# Substitutions in a minibinder against a DUF465 protein

The target is a DUF465 domain-containing protein from Gammaproteobacteria.

Target sequence: MGITSHELHKEFPEYKDRIEELKANDMKFSEKLTRYSELDQEIEGLEQRGGPISDDKMHRLKAWRAQLKDELYQTLTNGK

Starting minibinder: DSDETEKLIRRIIKAINNIKQFKSSIDKQRTQIRNLAKAFHKHEEDGDDDDDEEDDIEIMLTLSIKSLRKAQQILANKEKNLPRLIQKLLSQ

Structure prediction before any mutation:
Amino acid sequence: MGITSHELHKEFPEYKDRIEELKANDMKFSEKLTRYSELDQEIEGLEQRGGPISDDKMHRLKAWRAQLKDELYQTLTNGK
Amino acid sequence: DSDETEKLIRRIIKAINNIKQFKSSIDKQRTQIRNLAKAFHKHEEDGDDDDDEEDDIEIMLTLSIKSLRKAQQILANKEKNLPRLIQKLLSQ
């Protein structure tokens, strides 16, 4: 499990405590975080295996991961 | 003594509200999964040239199922803990 990943708390270490609070108490955040984490693992697995995936599909997966991350970040920074 | 009782009551009310929110979210996630499953089967039956969209729907369906399982685990823990808080209040 020594994979480099795009884990949310590693990208936003100053929000670590807020991420933990939201994971336990905010349903929309918890849902998006799970989807983000699973998608990130899928992308990293595909990149390590070099599987037969088109460049277009890889691009769409990475765009989707970026969209989820942006939505999670908006929740972290809204402070509300 | 009355401060501790008030704190316990606040914790119990918050836990009940949070359980309600998680149950509502789980119902919505089940509906989303059913809709994605219908969309997936419709693309299979049409036999379209759009295999990439079917693959994207499959990925969304998989992620949604994993999210539902995680939400169910969180709810189960909250429902396990609520009776303990209630018993603590009643034992005062």
């Amino acid at each position: 499990m020594g994979i480099t990943s795009h884990e949310l708390h590693k990208e936003f270490p100053e929000y670590k405590d807020r991420i933990e609070e939201l994971k336990a108490n905010d349903m929309k955040f918890s849902e998006k975080l799970t989807r983000y984490s699973e998608l990130d693992q899928e992308i990293e697995g595909l990149e390590q295996r070099g599987g037969p995936i088109s460049d277009d599909k890889m691009h769409r997966l990475k765009a989707w991961r970026a969209q989820l991350k942006d939505e999670l970040y908006q929740t972290l920074t809204n402070g509300k | 003594d009355s401060d501790e009782t008030e704190k316990l009551i606040r914790r119990i009310i918050k836990a009940i509200n949070n359980i309600k929110q998680f149950k509502s979210s789980i119902d919505k996630q089940r509906t989303q999964i059913r809709n994605l499953a219908k969309a997936f089967h419709k693309h299979e039956e049409d036999g379209d040239d759009d295999d990439d969209e079917e693959d994207d729907i499959e990925i969304m369906l998989t992620l949604s199922i994993k999210s539902l399982r995680k939400a169910q685990q969180i709810l189960a823990n909250k429902e396990k803990n609520l009776p303990r808080l209630i018993q603590k209040l009643l034992s005062q």

Each effect described here rests on how a structure prediction model rates the interface, so structures and outcomes alike are computed rather than measured.

## 1. D56G/L63H

What does D56G/L63H do in the binder's second helix? It is predicted to destabilize the complex, so the starting sequence remains the working design. Binder Asp56 forms a salt bridge with target Arg60, and Leu63 rests against target Glu38, Leu39 and Trp64. The candidate cannot be placed reliably. Losing the charge, losing the hydrophobic side chain or loosening the helix with glycine could each be responsible.

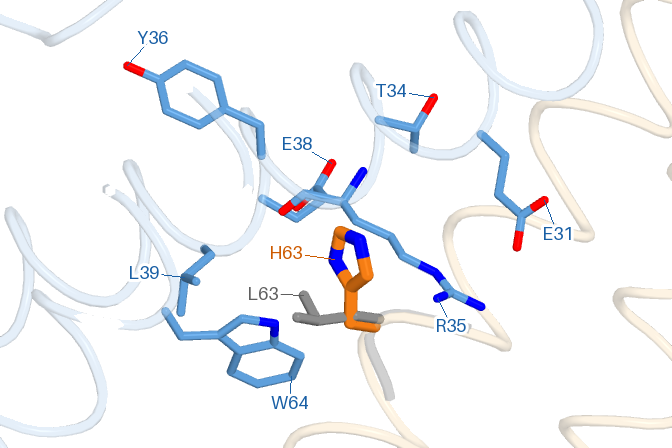
L63H, overlaid on the earlier pose near target Glu38, Leu39 and Trp64, with the old side chain gray, the new one orange and target residues blue. Only one of the repeated predictions is pictured each time, with dashes for its possible hydrogen bonds; the discussion ignores those that don't recur across predictions.

## 2. F22Y

How does the first helix respond to F22Y, which adds one hydroxyl? Affinity is expected to fall, and the substitution is dropped. Binder Phe22 lies against target Met27, a natural pairing of an aromatic ring with a flexible, nonpolar side chain. Tyrosine gives no dependable binding arrangement, perhaps because this patch suits a ring without a polar tip.

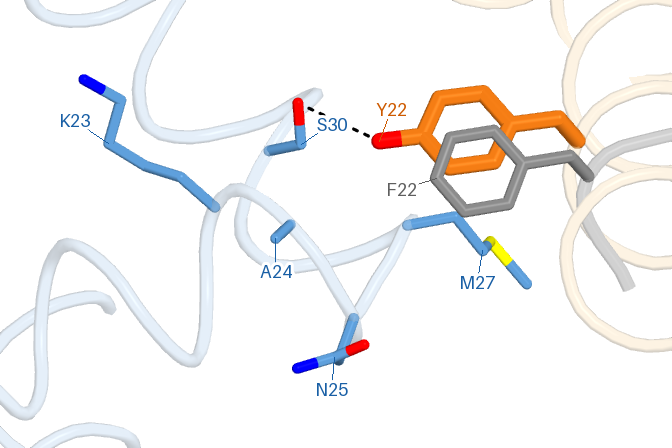
F22Y beside target Ala24, Met27 and Ser30.

## 3. K66D/S67D

What about two aspartates in the second helix, K66D/S67D? The pair is predicted to be damaging and is not kept. Binder Lys66 makes a salt bridge with target Glu38, while Ser67 touches target Thr34. The new contacts are uncertain, but acids would plausibly be repelled by target Glu31 and Glu38, and aspartate is also a poor helix former.

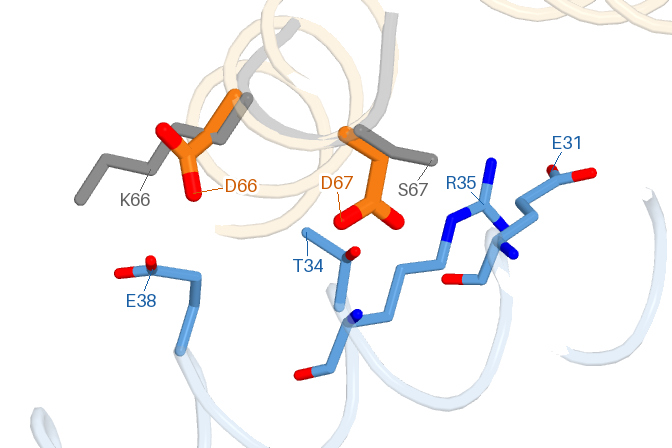
K66D/S67D, overlaid on the earlier pose near target Glu31, Thr34, Arg35 and Glu38.

## 4. I59T

What happens when I59T makes a second-helix side chain smaller and more polar? It is predicted to stabilize the complex and enters the working design. Binder Ile59 leans on target Leu61, whereas Thr59 hydrogen-bonds to target Lys57 and meets target Trp64. With both a hydroxyl and a methyl, threonine seems suited to this mixed surface.

The neighbors adjust too. Binder Asp55 gains a backbone hydrogen bond with target Lys57, and binder Asp56 gains a salt bridge to that lysine. Asp56 also reaches target Trp64, which binder Met60 and Leu63 release.

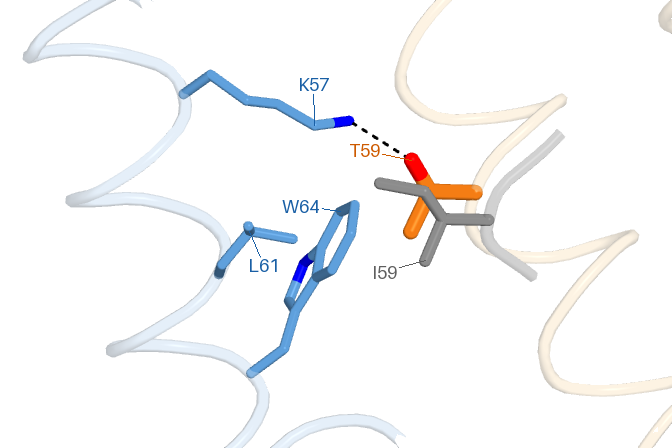
I59T among target Lys57, Leu61 and Trp64.

## 5. T59E

How does a full charge, T59E, fare at the same position? It is expected to reduce affinity, so Thr59 stays. Glutamate touches target Leu61 and Trp64, but gives up the hydrogen bond to target Lys57 and sits near target Glu42, where repulsion is likely. Binder Asp55 also loses its salt bridge to Lys57, and a new one from binder Asp52 to target Arg60 apparently fails to compensate.

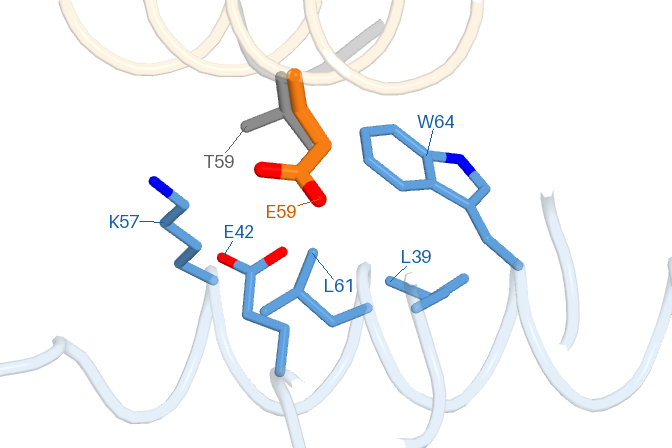
T59E with target Glu42, Lys57, Leu61 and Trp64.

## 6. F22E

What if F22E replaces the first-helix ring with an acid? Strong destabilization is predicted, and Phe22 is retained. The model finds no trustworthy placement for this candidate. A carboxylate is probably a poor replacement for the broad nonpolar face that phenylalanine offers target Met27.

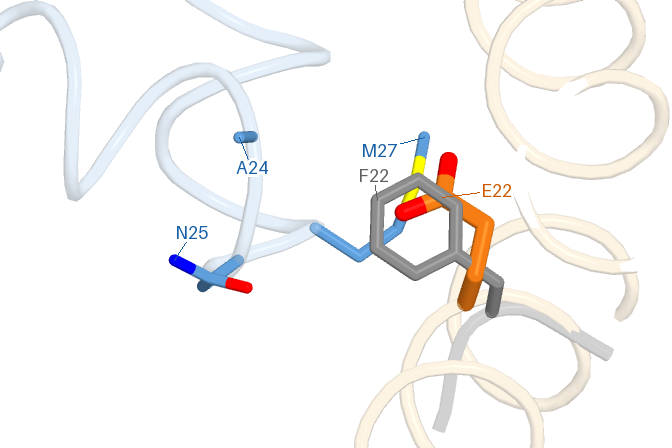
F22E, overlaid on the earlier pose near target Ala24, Asn25 and Met27.

## 7. Q29K/T59D

What comes of adding a charge to each helix with Q29K/T59D? This is predicted to be very damaging, and neither substitution is kept. In the working design, Gln29 contacts target Glu31, and Thr59 engages target Lys57 and Trp64. The candidate's pose is unresolved. Trouble from Asp59 would agree with the glutamate result, but Lys29 may contribute as well.

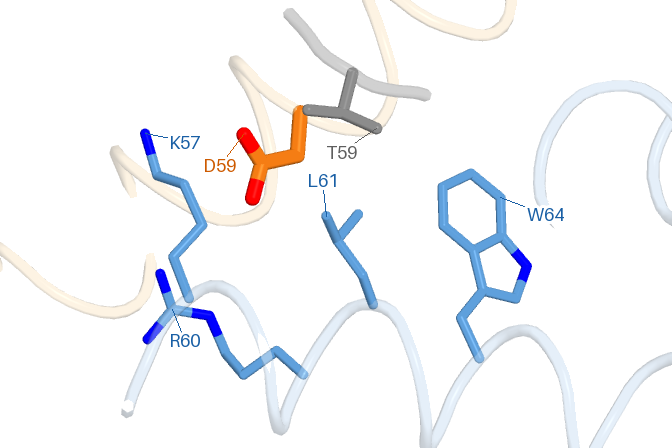
T59D near target Lys57, Arg60, Leu61 and Trp64.

## 8. Q29M/D56L

And two hydrophobic substitutions, Q29M/D56L? Expected affinity drops sharply, leaving the working design unchanged. Binder Asp56 bridges to target Lys57 and Arg60, which leucine cannot do, while methionine removes the amide beside target Glu31. Lost charge pairing is a reasonable explanation, though with two changes and no reliable pose it remains an inference.

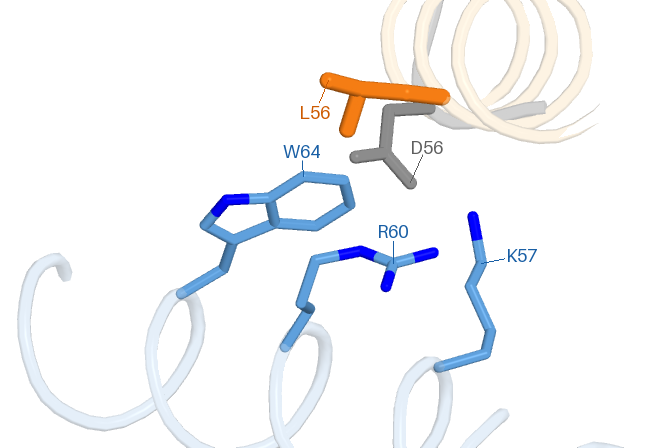
D56L, overlaid on the earlier pose near target Lys57, Arg60 and Trp64.

## 9. S67V/K70S

Farther along the second helix, what does S67V/K70S do? It is expected to enhance affinity, and both substitutions are carried forward. Binder Ser67 only grazes target Glu31, Thr34 and Arg35, while Val67 sits against all three. Ser70 preserves lysine's contact with target Thr34 and adds a hydrogen bond to it. Target Arg35 gains contact with binder Leu63 but loses its hydrogen bond to binder Gln32. Fuller packing, the new hydrogen bond or both could explain the gain.

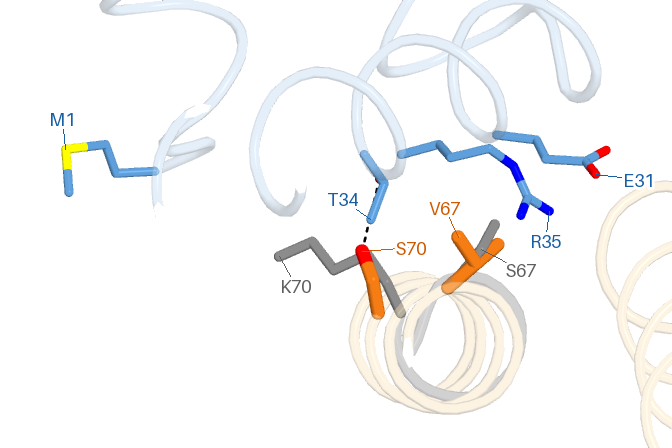
S67V/K70S facing target Glu31, Thr34 and Arg35.

## 10. D55K/S64A

How does the same helix take D55K/S64A? The pair is predicted to destabilize the complex severely and is set aside. Binder Asp55 has a backbone hydrogen bond with target Lys57, and Ser64 just brushes target Arg35. No convincing pose emerges afterward. Lysine next to lysine suggests repulsion, although the missing serine hydroxyl could also matter.

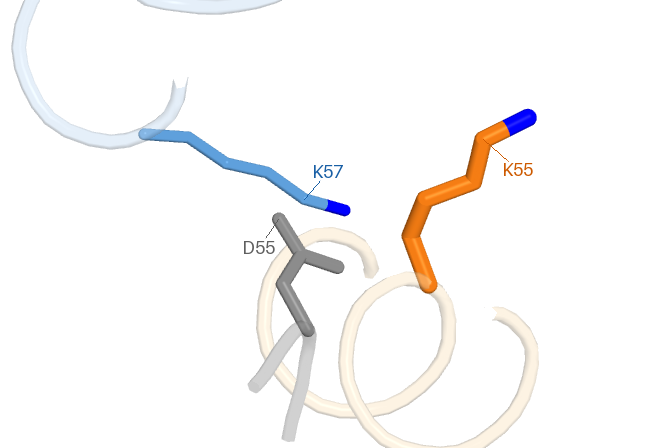
D55K beside target Lys57.

## 11. Q21R

What does Q21R bring to the first helix? It is predicted to be tolerated, with no clear gain, so Gln21 stays. The glutamine skims target Asn25 and Met27. Arginine lies more fully against Met27, and binder Met60 regains contact with target Trp64. Extra contact, then, need not mean better predicted binding.

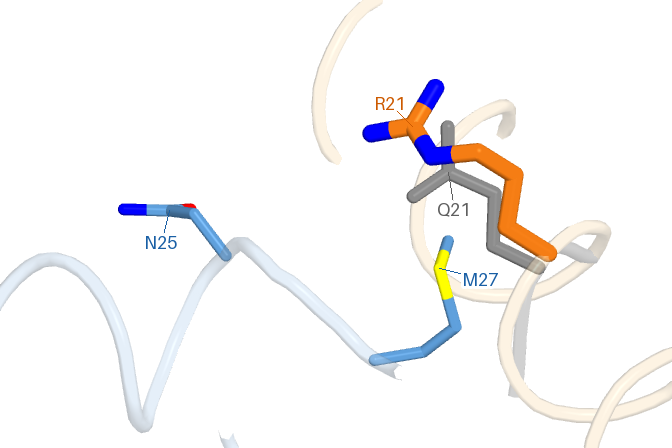
Q21R near target Asn25 and Met27.

## 12. K42R

What follows from exchanging one base for another with K42R? Predicted affinity is essentially unchanged, and the substitution is not adopted. Neither side chain at this first-helix position makes a lasting contact with the target, and the charge is preserved, which probably accounts for the indifference.

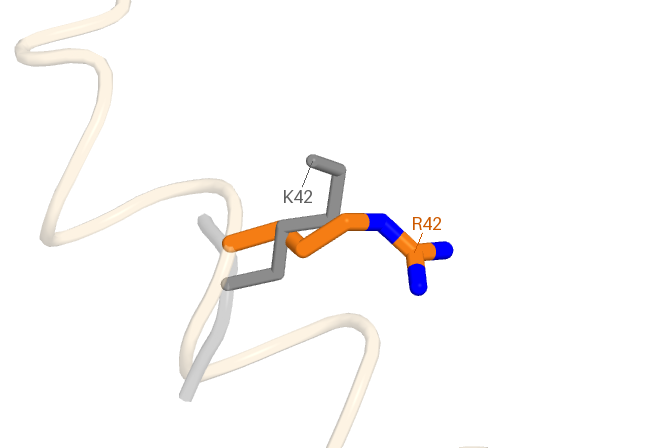
K42R, with no target residue close enough to draw.

## 13. M60Q

What happens when M60Q puts an amide in the second helix? It is predicted to stabilize the complex greatly and joins the working design. Local contacts do not explain this: binder Met60 lightly touches target Arg35, and Gln60 only grazes target Arg35 and Trp64.

The clearer differences lie on the first helix. Binder Asn18 gains a hydrogen bond to target Asn25, binder Ser25 gains one to target Glu31, and binder Phe22 reaches target Ala24. The binder may be seating itself a little differently.

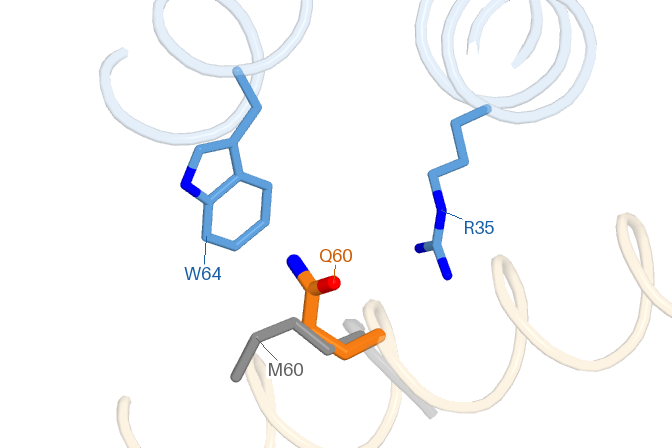
M60Q near target Arg35 and Trp64.

## 14. F22Y

How does F22Y fare in the present working design? A large loss of affinity is expected, so Phe22 remains. Phenylalanine now nestles against target Ala24, Met27 and Ser30, while tyrosine keeps only Met27. Also lost are the hydrogen bonds from binder Asn18 to target Asn25 and from binder Gln29 to target Arg35, plus the salt bridge from binder Lys28 to target Glu31. The hydroxyl seems to disturb the fit along the helix.

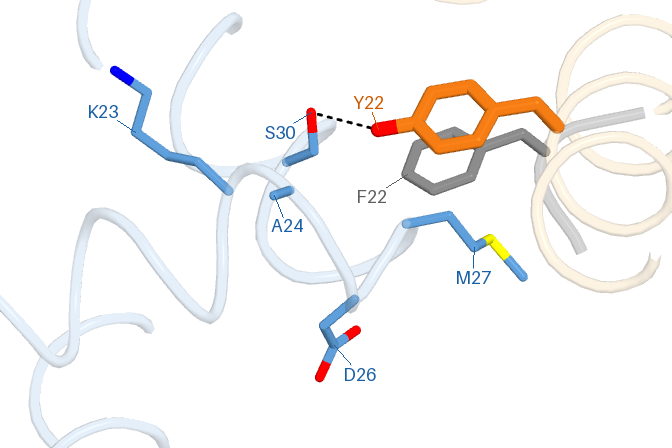
F22Y with target Ala24, Asp26, Met27 and Ser30.

## 15. T62R/K78H

What about two well-separated second-helix substitutions, T62R/K78H? Together they are predicted to be advantageous, and both are kept. Binder Thr62 has no persistent partner, whereas Arg62 forms a salt bridge with target Glu42. His78 retains lysine's hydrogen bond to the backbone of target Ala24 but loses the one to target Asn25. Elsewhere, binder Gln21 gains a hydrogen bond to the backbone of target Met27, and binder Ile74 meets target Lys23. This candidate alone cannot assign the credit.

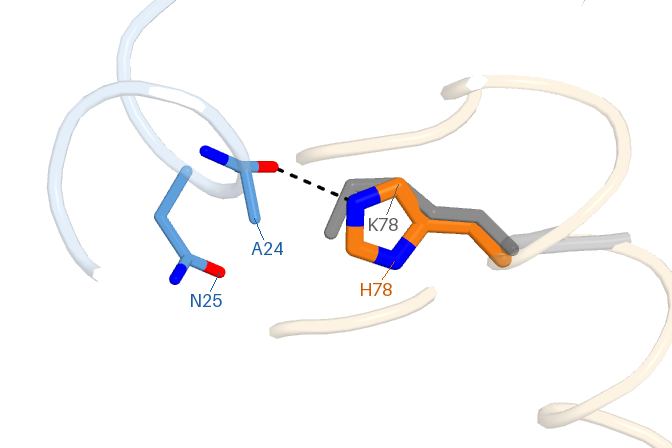
K78H beside target Ala24 and Asn25.

## 16. R62E

What does reversing the charge with R62E do? The predicted effect is about neutral, and Arg62 stays. Binder Glu62 forfeits the salt bridge and puts a like charge near target Glu42, while binder Lys66 gains a salt bridge to target Glu38. Perhaps one bridge offsets the other, or perhaps the previous gain owes more to His78.

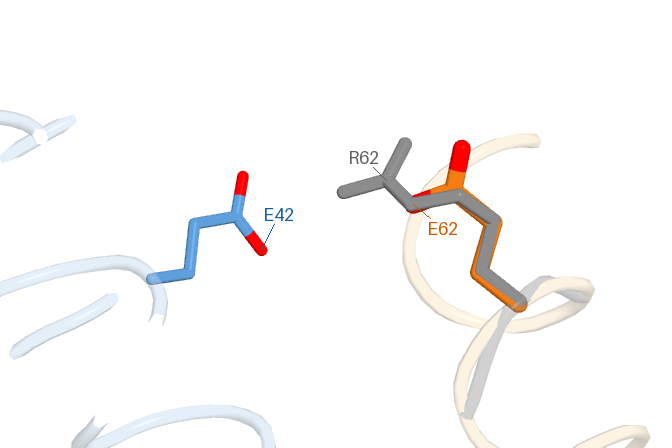
R62E opposite target Glu42.

## 17. K66H

One helical turn along, how does K66H fare? Affinity is expected to stay about level, so the working design keeps Lys66. Lysine rests against target Glu38, and histidine holds that contact while adding a hydrogen bond. The new bond may simply balance the loss of lysine's positive charge near an acid.

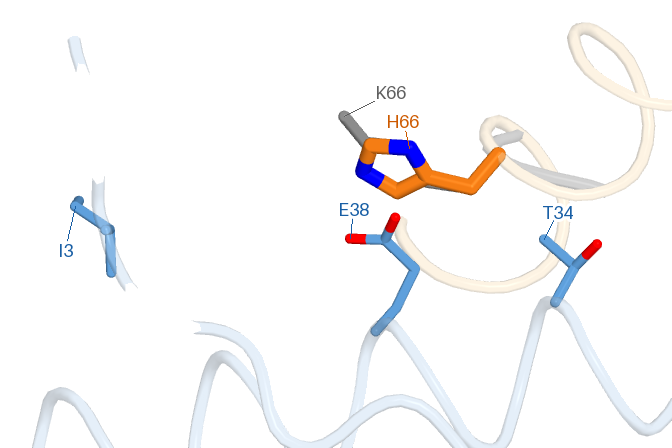
K66H near target Thr34 and Glu38.

## What the predictions favor

The best design carries I59T/M60Q/T62R/S67V/K70S/K78H. Its interface is modelled with confidence, and it is predicted to form a much more stable complex than the starting design.

Final sequence: DSDETEKLIRRIIKAINNIKQFKSSIDKQRTQIRNLAKAFHKHEEDGDDDDDEEDDIETQLRLSIKVLRSAQQILANHEKNLPRLIQKLLSQ

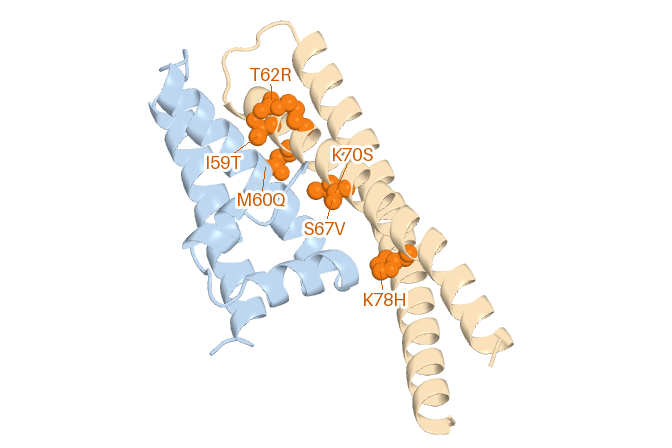
The final complex, with the target pale blue, the binder pale orange and side chains that differ from the start as orange spheres.

On the binder's first helix, the predictions favor phenylalanine at position 22, against target Ala24, Met27 and Ser30. Around it, binder Asn18, Gln21, Ser25, Lys28 and Gln29 supply polar links to the target stretch from Asn25 to Arg35.

On the second helix, they favor small, neutral threonine at 59, between target Lys57 and Trp64, and glutamine at 60, whose benefit appears indirect. Acids at binder positions 55 and 56 complement target Lys57 and Arg60, while leucine at 63 and valine at 67 provide nonpolar packing near target Arg35. Support for these four, as for Ser70 and His78, comes from paired substitutions. Binder positions 21, 42, 62 and 66 allow some latitude.

The predictions argue against tyrosine or glutamate at binder position 22 and against an acid at 59. Less certainly, because the changes come in pairs, they also disfavor removing the acids at 55 and 56, placing histidine at 63, or turning aspartates at 66 and 67 toward the target's glutamates.